Target: Roadblock/LAMTOR2 domain-containing protein from unclassified Gemmatimonadota, possibly a single domain of it.

Target sequence: MFAGLEGANEGLLLIDGAGRVLGGALKDGAGTDVTDAVAAYLAGVSQEAARTVKLLGLGAWNGLSAEGQRGNVHLAHPTPEALLLVVRERGMPLGRLTILAQRATIMARRWLERQ

Starting nanobody, numbered sequentially along the chain: EVQLVESGGGLVQPGGSLRLSCAASGRPIFFYNMAWFRQAPGQEREFVAGISELEEKRLYADSVRGRFTNSRDNSKNTLYLQMNSLRAEDTAVYYCAAQNPFVGFSVRYPRYYDYWGQGTLVTVSS

Computed backbone of the complex, before any changes:
């Protein structure tokens, strides 16, 4: 049974450096397609993460996670310009989500480099 | 927009095996939930096997569990269905389908799949 597909906002979204959606789609709890809105917000989140890490002297940022009441997200960049968001419901602990996102990042990087 | 093309169908004796392929282009298939459906003459399309994005969770219809194996090769961007111990009732046109994940959809219904291949015919007979 696809348990994770039926009860959660689960999936992933990949955008390129121009903001184009290369794969994935996201809907909110009411079924509204929010893919383009989320893609736009991700560019801003990435910029603020990069600025914050730079001001703190921590080098380039590698990833960012958010824990919500109903689920968790992890944002990474498979290439310097591309962004990958992985979304999973509350039933996946954040540590496991991070490991899943690392695998997805490697696959996305390989795909992008072959393009 | 992902394009899907099935191949590997044919005529096989009962008890035999076939391996179906679904070659994808345009998008990486690991971003999609993927499924095989089949349709026999006079019947509605029925779910056969599915594989989720990333985690590769697999689901099978009861009628094929233990005989069919769904798998994915991300480097070749191809989904496979290994069909063993074939029976006459497995005769059908087999379709590959893909959907973006979202909250609240039912995985077993064809209407929730956005992308479809053309189908490949499998005939199981003496």
């Amino acid at each position: 049974m696809f348990a994770g597909l039926e009860g959660a906002n689960e999936g992933l979204l990949l955008i390129d450096g121009a903001g184009r959606v290369l794969g994935g789609a996201l809907k909110d709890g009411a079924g509204t397609d929010v893919t383009d809105a989320v893609a736009a917000y991700l560019a801003g989140v990435s910029q603020e993460a990069a600025r914050t890490v730079k001001l703190l002297g921590l080098g380039a940022w590698n990833g960012l996670s958010a824990e919500g009441q109903r689920g968790n997200v992890h944002l990474a960049h498979p290439t310097p310009e591309a962004l990958l968001l992985v979304v999973r419901e509350r039933g996946m602990p954040l540590g496991r989500l991070t490991i899943l996102a690392q695998r997805a990042t490697i696959m996305a990087r390989r795909w992008l480099e072959r393009q | 927009e992902v394009q899907l093309v099935e191949s590997g169908g044919g005529l096989v004796q009962p008890g035999g095996s076939l391996r179906l392929s679904c070659a994808a282009s345009g998008r990486p298939i690991f971003f999609y939930n993927m499924a095989w459906f089949r349709q026999a003459p006079g019947q509605e399309r029925e779910f056969v096997a599915g594989i989720s994005e990333l985690e590769e969770k697999r689901l099978y219809a009861d009628s094929v569990r233990g005989r069919f194996t769904n798998s994915r090769d991300n480097s070749k961007n191809t989904l496979y269905l290994q069909m063993n111990s074939l029976r006459a009732e497995d005769t059908a046109v087999y379709y590959c389908a893909a959907q973006n994940p979202f909250v609240g959809f039912s995985v077993r219904y064809p209407r929730y799949y956005d992308y479809w291949g053309q189908g490949t015919l499998v005939t199981v007979s003496s």

All structures and binding outcomes here were computed from modeled complexes rather than measured.

## Step 1: positions 103 and 105

Changing valine 103 to arginine and phenylalanine 105 to arginine, both in the binder's CDR3, raised predicted affinity. Val103 had rested against target Ala8 and Asn9, whereas the arginine formed salt bridges with target Glu10 and Glu89, despite nearby target Arg70. Position 105 lost target Leu5 and approached the like-charged target Lys27. The salt bridges may have outweighed these repulsions. This design became the template for further substitutions.

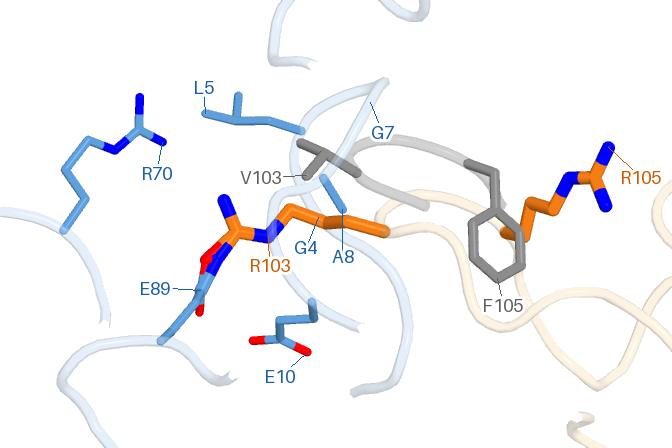
Valine 103 to arginine and phenylalanine 105 to arginine near target Leu5, Glu10 and Glu89, with old side chains gray, new ones orange and target residues blue. Each close-up shows one of several predicted models, with close polar atoms joined by dashes; the discussion ignores those that don't recur across predictions.

## Step 2: positions 54 and 103

With leucine 54 to phenylalanine in CDR2 and arginine 103 to leucine in CDR3, predicted affinity was far lower. The complex could not be modeled reliably. Binder Leu54 had nestled against target Leu12, Leu100 and Ala104, where a ring might not fit, and leucine at 103 could not form salt bridges. The template stayed.

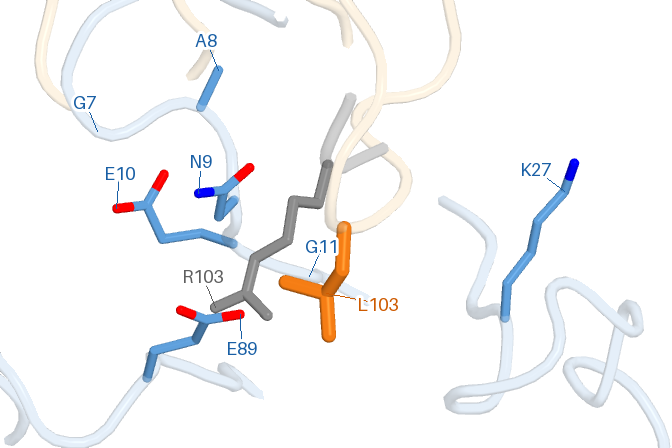
Arginine 103 to leucine near target Glu10 and Glu89.

## Step 3: positions 27 and 102

Arginine 27 to tryptophan in CDR1 and phenylalanine 102 to tyrosine in CDR3 lowered predicted affinity. The tryptophan reached target Leu14 and Gly23 but lacked the arginine's hydrogen bond to the target Leu22 backbone. The tyrosine kept target Ala25 and Lys27 but lost Leu26. Neither was retained.

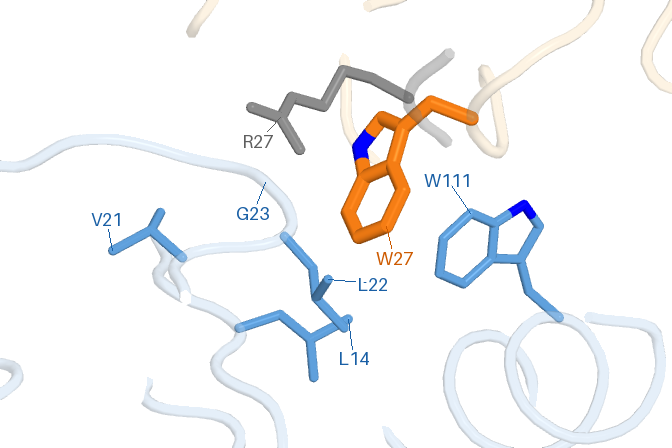
Arginine 27 to tryptophan near target Leu14, Leu22 and Gly23.

## Step 4: positions 30 and 54

Phenylalanine 30 to serine in CDR1, with leucine 54 to proline, gave lower predicted affinity. The binder docked differently, with both new residues making backbone hydrogen bonds to target Arg103. Position 30 lost target Leu12, Met107 and Ala108, and position 54 also lost Leu12, suggesting that polar contacts could not replace this hydrophobic packing. The pair was dropped.

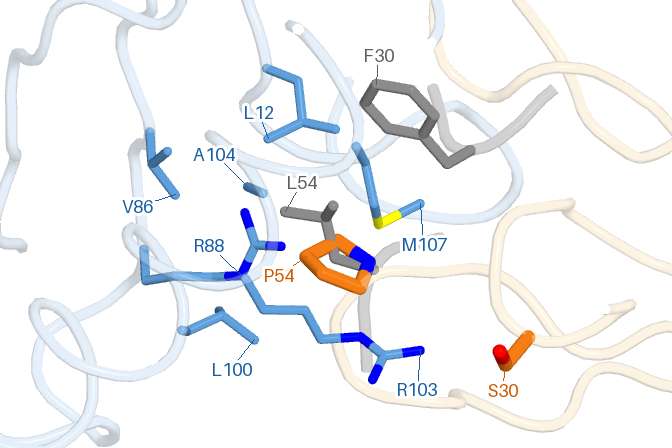
Phenylalanine 30 to serine and leucine 54 to proline near target Leu12, Arg103 and Met107.

## Step 5: positions 27 and 30

For arginine 27 to lysine and phenylalanine 30 to histidine, predicted affinity was lower. The lysine hydrogen-bonded to the backbone of target Val21 and Leu22, preserving the arginine's role. The more polar histidine held only target Met107, and binder Arg103 lost its salt bridge to target Glu89. Either loss could have mattered, and the template was unchanged.

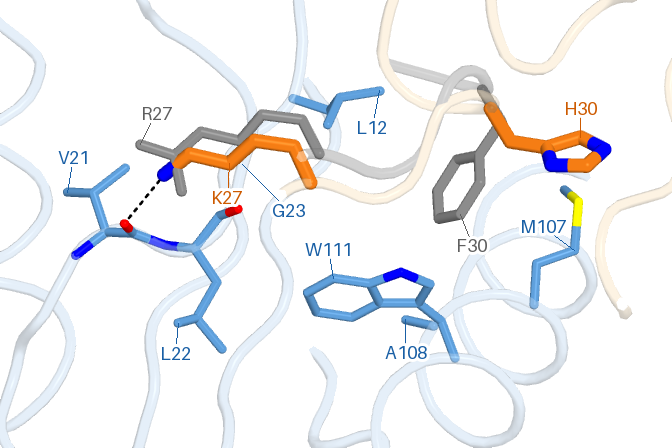
Arginine 27 to lysine and phenylalanine 30 to histidine near target Leu22 and Met107.

## Step 6: positions 31 and 103

Combining phenylalanine 31 to glycine in CDR1 with arginine 103 to valine lowered predicted affinity. Binder Phe31 had covered target Leu12, Leu14, Gly23 and Gly24, while glycine only grazed Leu12. The valine lay against target Gly7 and Asn9, without salt bridges. Contacts gained elsewhere apparently did not compensate, and both substitutions were discarded.

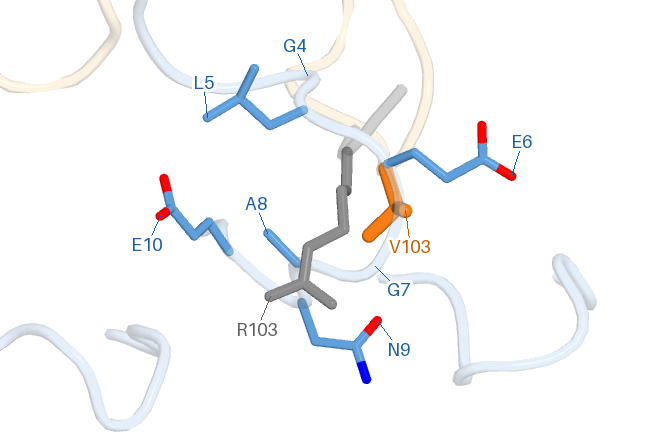
Arginine 103 to valine near target Gly7, Asn9 and Glu10.

## Step 7: positions 27 and 102

Arginine 27 to lysine and phenylalanine 102 to isoleucine led to lower predicted affinity. This time the lysine touched target Leu22 without a hydrogen bond. The isoleucine kept target Lys27 but lost Ala25 and Leu26, perhaps for want of a broad ring. The template remained.

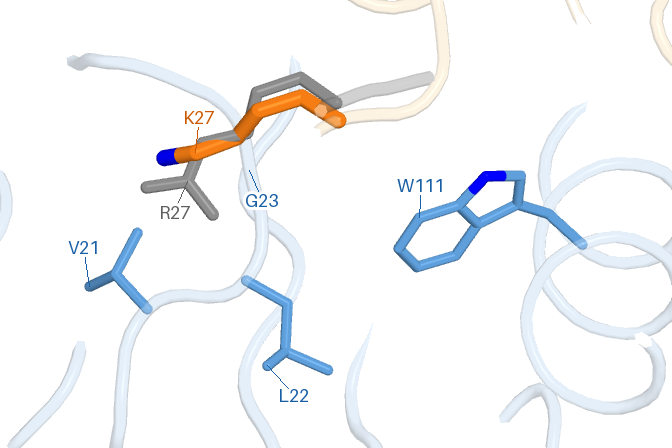
Arginine 27 to lysine near target Val21 and Leu22.

## Step 8: positions 30 and 54

After phenylalanine 30 to alanine and leucine 54 to phenylalanine, predicted affinity was far lower. No dependable binding arrangement emerged. Both original residues had bordered target Leu12, so shrinking one and enlarging the other may have spoiled the fit. Neither was kept.

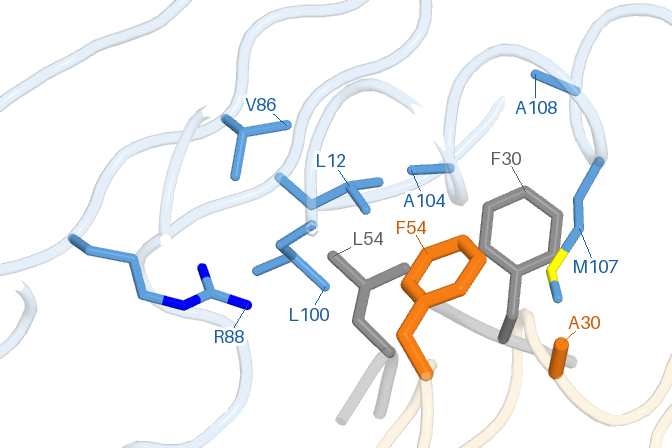
Phenylalanine 30 to alanine and leucine 54 to phenylalanine near target Leu12, Leu100 and Met107.

## Step 9: positions 28 and 31

Proline 28 to threonine and phenylalanine 31 to tryptophan, both in CDR1, gave much lower predicted affinity. The binder's placement was uncertain. Its Pro28 had leaned on target Trp111 and may have stiffened the loop, while tryptophan may have been too bulky beside target Leu12 and Gly24. The template stood.

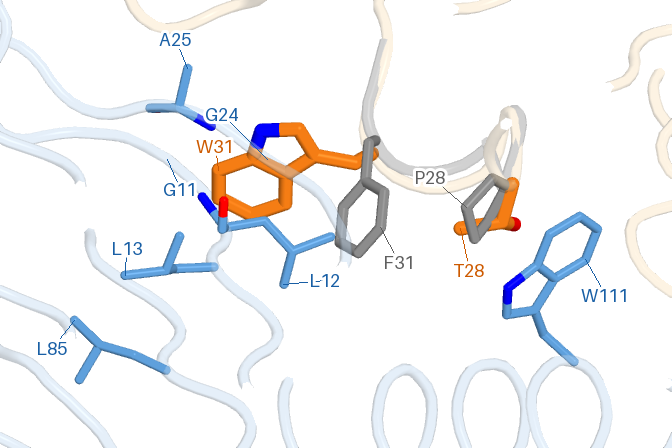
Proline 28 to threonine and phenylalanine 31 to tryptophan, overlaid on the template's pose near target Leu12, Gly24 and Trp111.

## Step 10: positions 55 and 102

With glutamate 55 to aspartate in CDR2 and phenylalanine 102 to isoleucine, predicted affinity came out lower. The shorter aspartate lost target Leu100 and only brushed target Arg103 and Met107. The isoleucine again held just target Lys27. Binder Glu56 gained a salt bridge to target Arg88, but the pair was not retained.

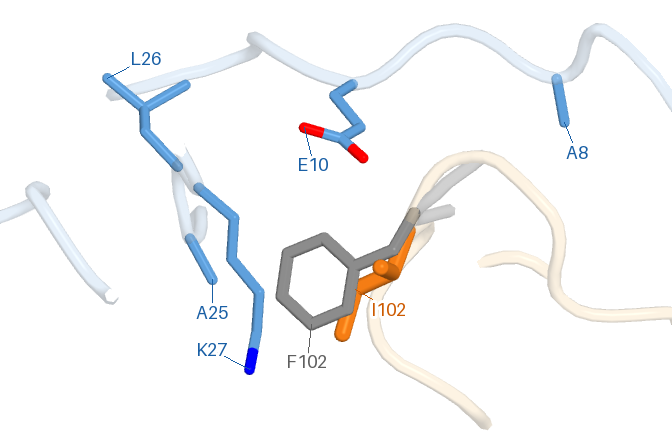
Phenylalanine 102 to isoleucine near target Ala25, Leu26 and Lys27.

## Step 11: positions 31 and 101

Phenylalanine 31 to serine, with proline 101 to tyrosine in CDR3, gave higher predicted affinity. The serine kept target Leu12 and Gly23 but released Leu14 and Gly24. Whereas the proline had hardly reached target Glu10, the tyrosine hydrogen-bonded to it and also lay against target Gly11 and Arg88, plausibly offsetting the lost CDR1 ring. This became the template.

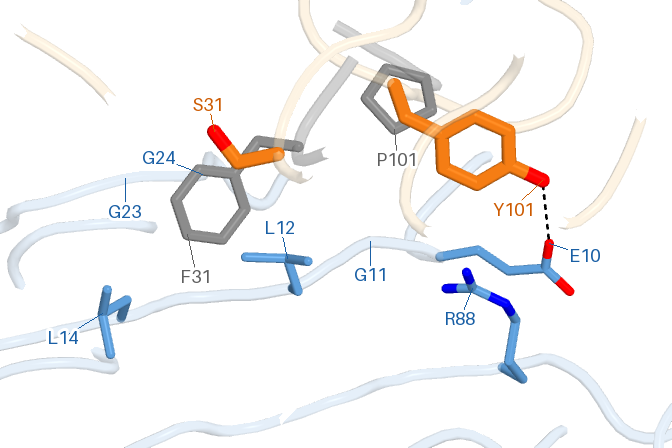
Phenylalanine 31 to serine and proline 101 to tyrosine near target Glu10, Leu12 and Arg88.

## Step 12: positions 99 and 100

Glutamine 99 to threonine and asparagine 100 to serine, both in CDR3, left predicted affinity about the same. Position 99 had no lasting target contact either way, and the serine loosened contact with target Ala25. Binder Tyr101 traded target Glu10 for Lys27, while binder Arg105 gained a salt bridge to target Glu6, perhaps balancing the losses. The template stayed.

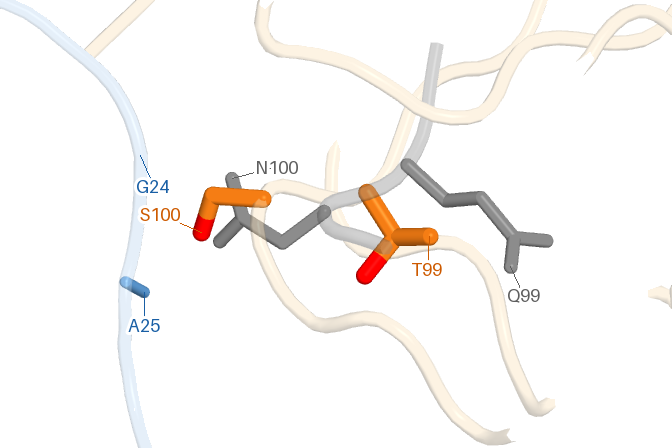
Glutamine 99 to threonine and asparagine 100 to serine, shown with target Gly24 and Ala25.

## Step 13: positions 100 and 103

Asparagine 100 to serine with arginine 103 to serine lowered predicted affinity. Position 100 again only skimmed target Ala25, position 103 lost its salt bridge to target Glu89, and binder Tyr101 no longer hydrogen-bonded to target Glu10. Since serine 100 had been tolerated in step 12, removing the arginine was the likelier cause. Both were discarded.

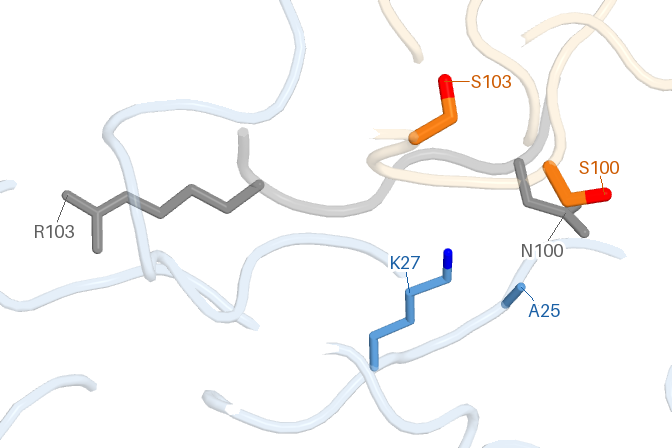
Asparagine 100 to serine and arginine 103 to serine near target Ala25 and Lys27, with the old binder overlaid on the new pose.

## Step 14: positions 53 and 99

Glutamate 53 to glutamine in CDR2 and glutamine 99 to threonine yielded higher predicted affinity. Position 53 stayed against target Leu12 and exchanged its salt bridge with target Arg88 for a hydrogen bond. Position 99 still made no stable contact. The binder shifted, its Tyr101 leaving target Glu10 for Ala25 and Lys27. The contacts did not clearly explain the gain. Both substitutions entered the template.

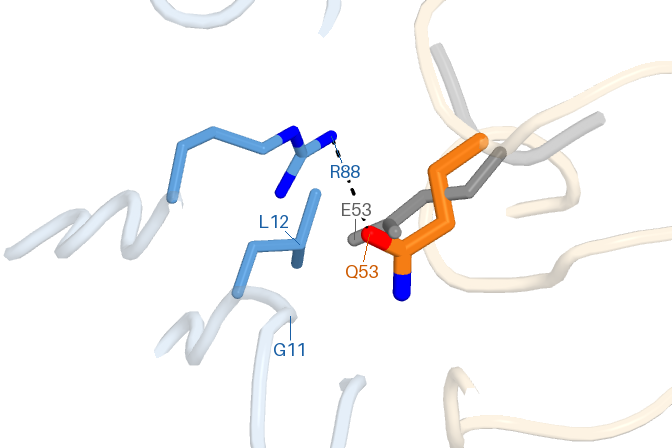
Glutamate 53 to glutamine near target Gly11, Leu12 and Arg88.

## Step 15: positions 104 and 111

With glycine 104 to leucine and arginine 111 to aspartate, both in CDR3, predicted affinity was higher. Neither position held a consistent target contact before or after, so any effect was probably indirect, perhaps through loop shape or charge. Both were kept.

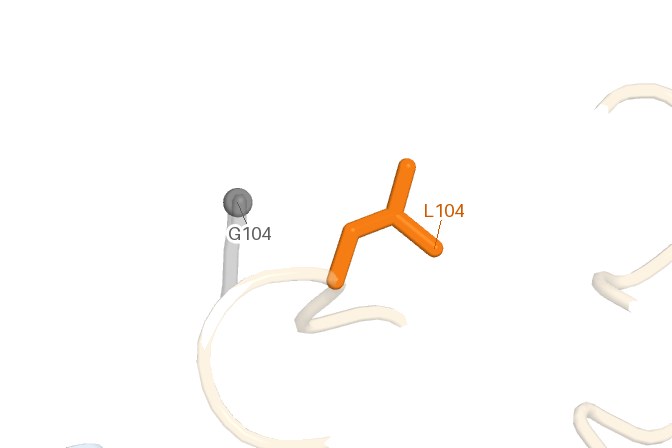
Glycine 104 to leucine, with no target residue close enough to be drawn.

## Final design

Step 15 gave the best design, carrying the substitutions from steps 1, 11, 14 and 15. Its interface was modeled confidently, and its predicted affinity was far higher than at the start.

Final sequence: EVQLVESGGGLVQPGGSLRLSCAASGRPIFSYNMAWFRQAPGQEREFVAGISQLEEKRLYADSVRGRFTNSRDNSKNTLYLQMNSLRAEDTAVYYCAATNYFRLRSVRYPDYYDYWGQGTLVTVSS

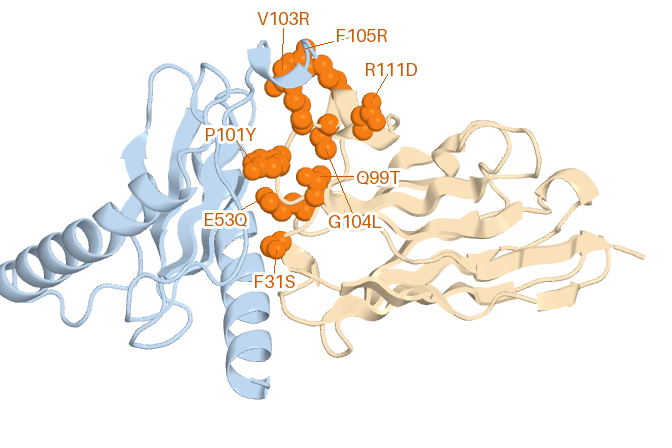
The final complex, with the target pale blue, the binder pale orange and side chains differing from the start as orange spheres.

## What the predictions favored

The predictions favored hydrophobic cover for target Leu12, Leu100, Ala104, Met107, Ala108 and Trp111, supplied by binder Pro28, Phe30 and Leu54. Serine sufficed at binder position 31. Around this core, binder Arg27 hydrogen-bonded to the target's Val21 and Leu22 backbone, binder Gln53 and Glu56 engaged target Arg88, and binder Glu55 paired with target Arg103.

In CDR3, they favored rings at 101 and 102 and arginines at 103 and 105. In the final model, binder Tyr101 met target Ala25, Lys27 and Asp33, binder Phe102 covered target Glu10, Gly11 and Arg88, and both arginines lay against target Glu6.

Substitutions were always paired, so individual effects remained inferences. On that basis, the predictions argued against small or polar residues at binder position 30, uncharged replacements at 103, isoleucine at 102 and, most strongly, phenylalanine at 54 or threonine 28 combined with tryptophan 31.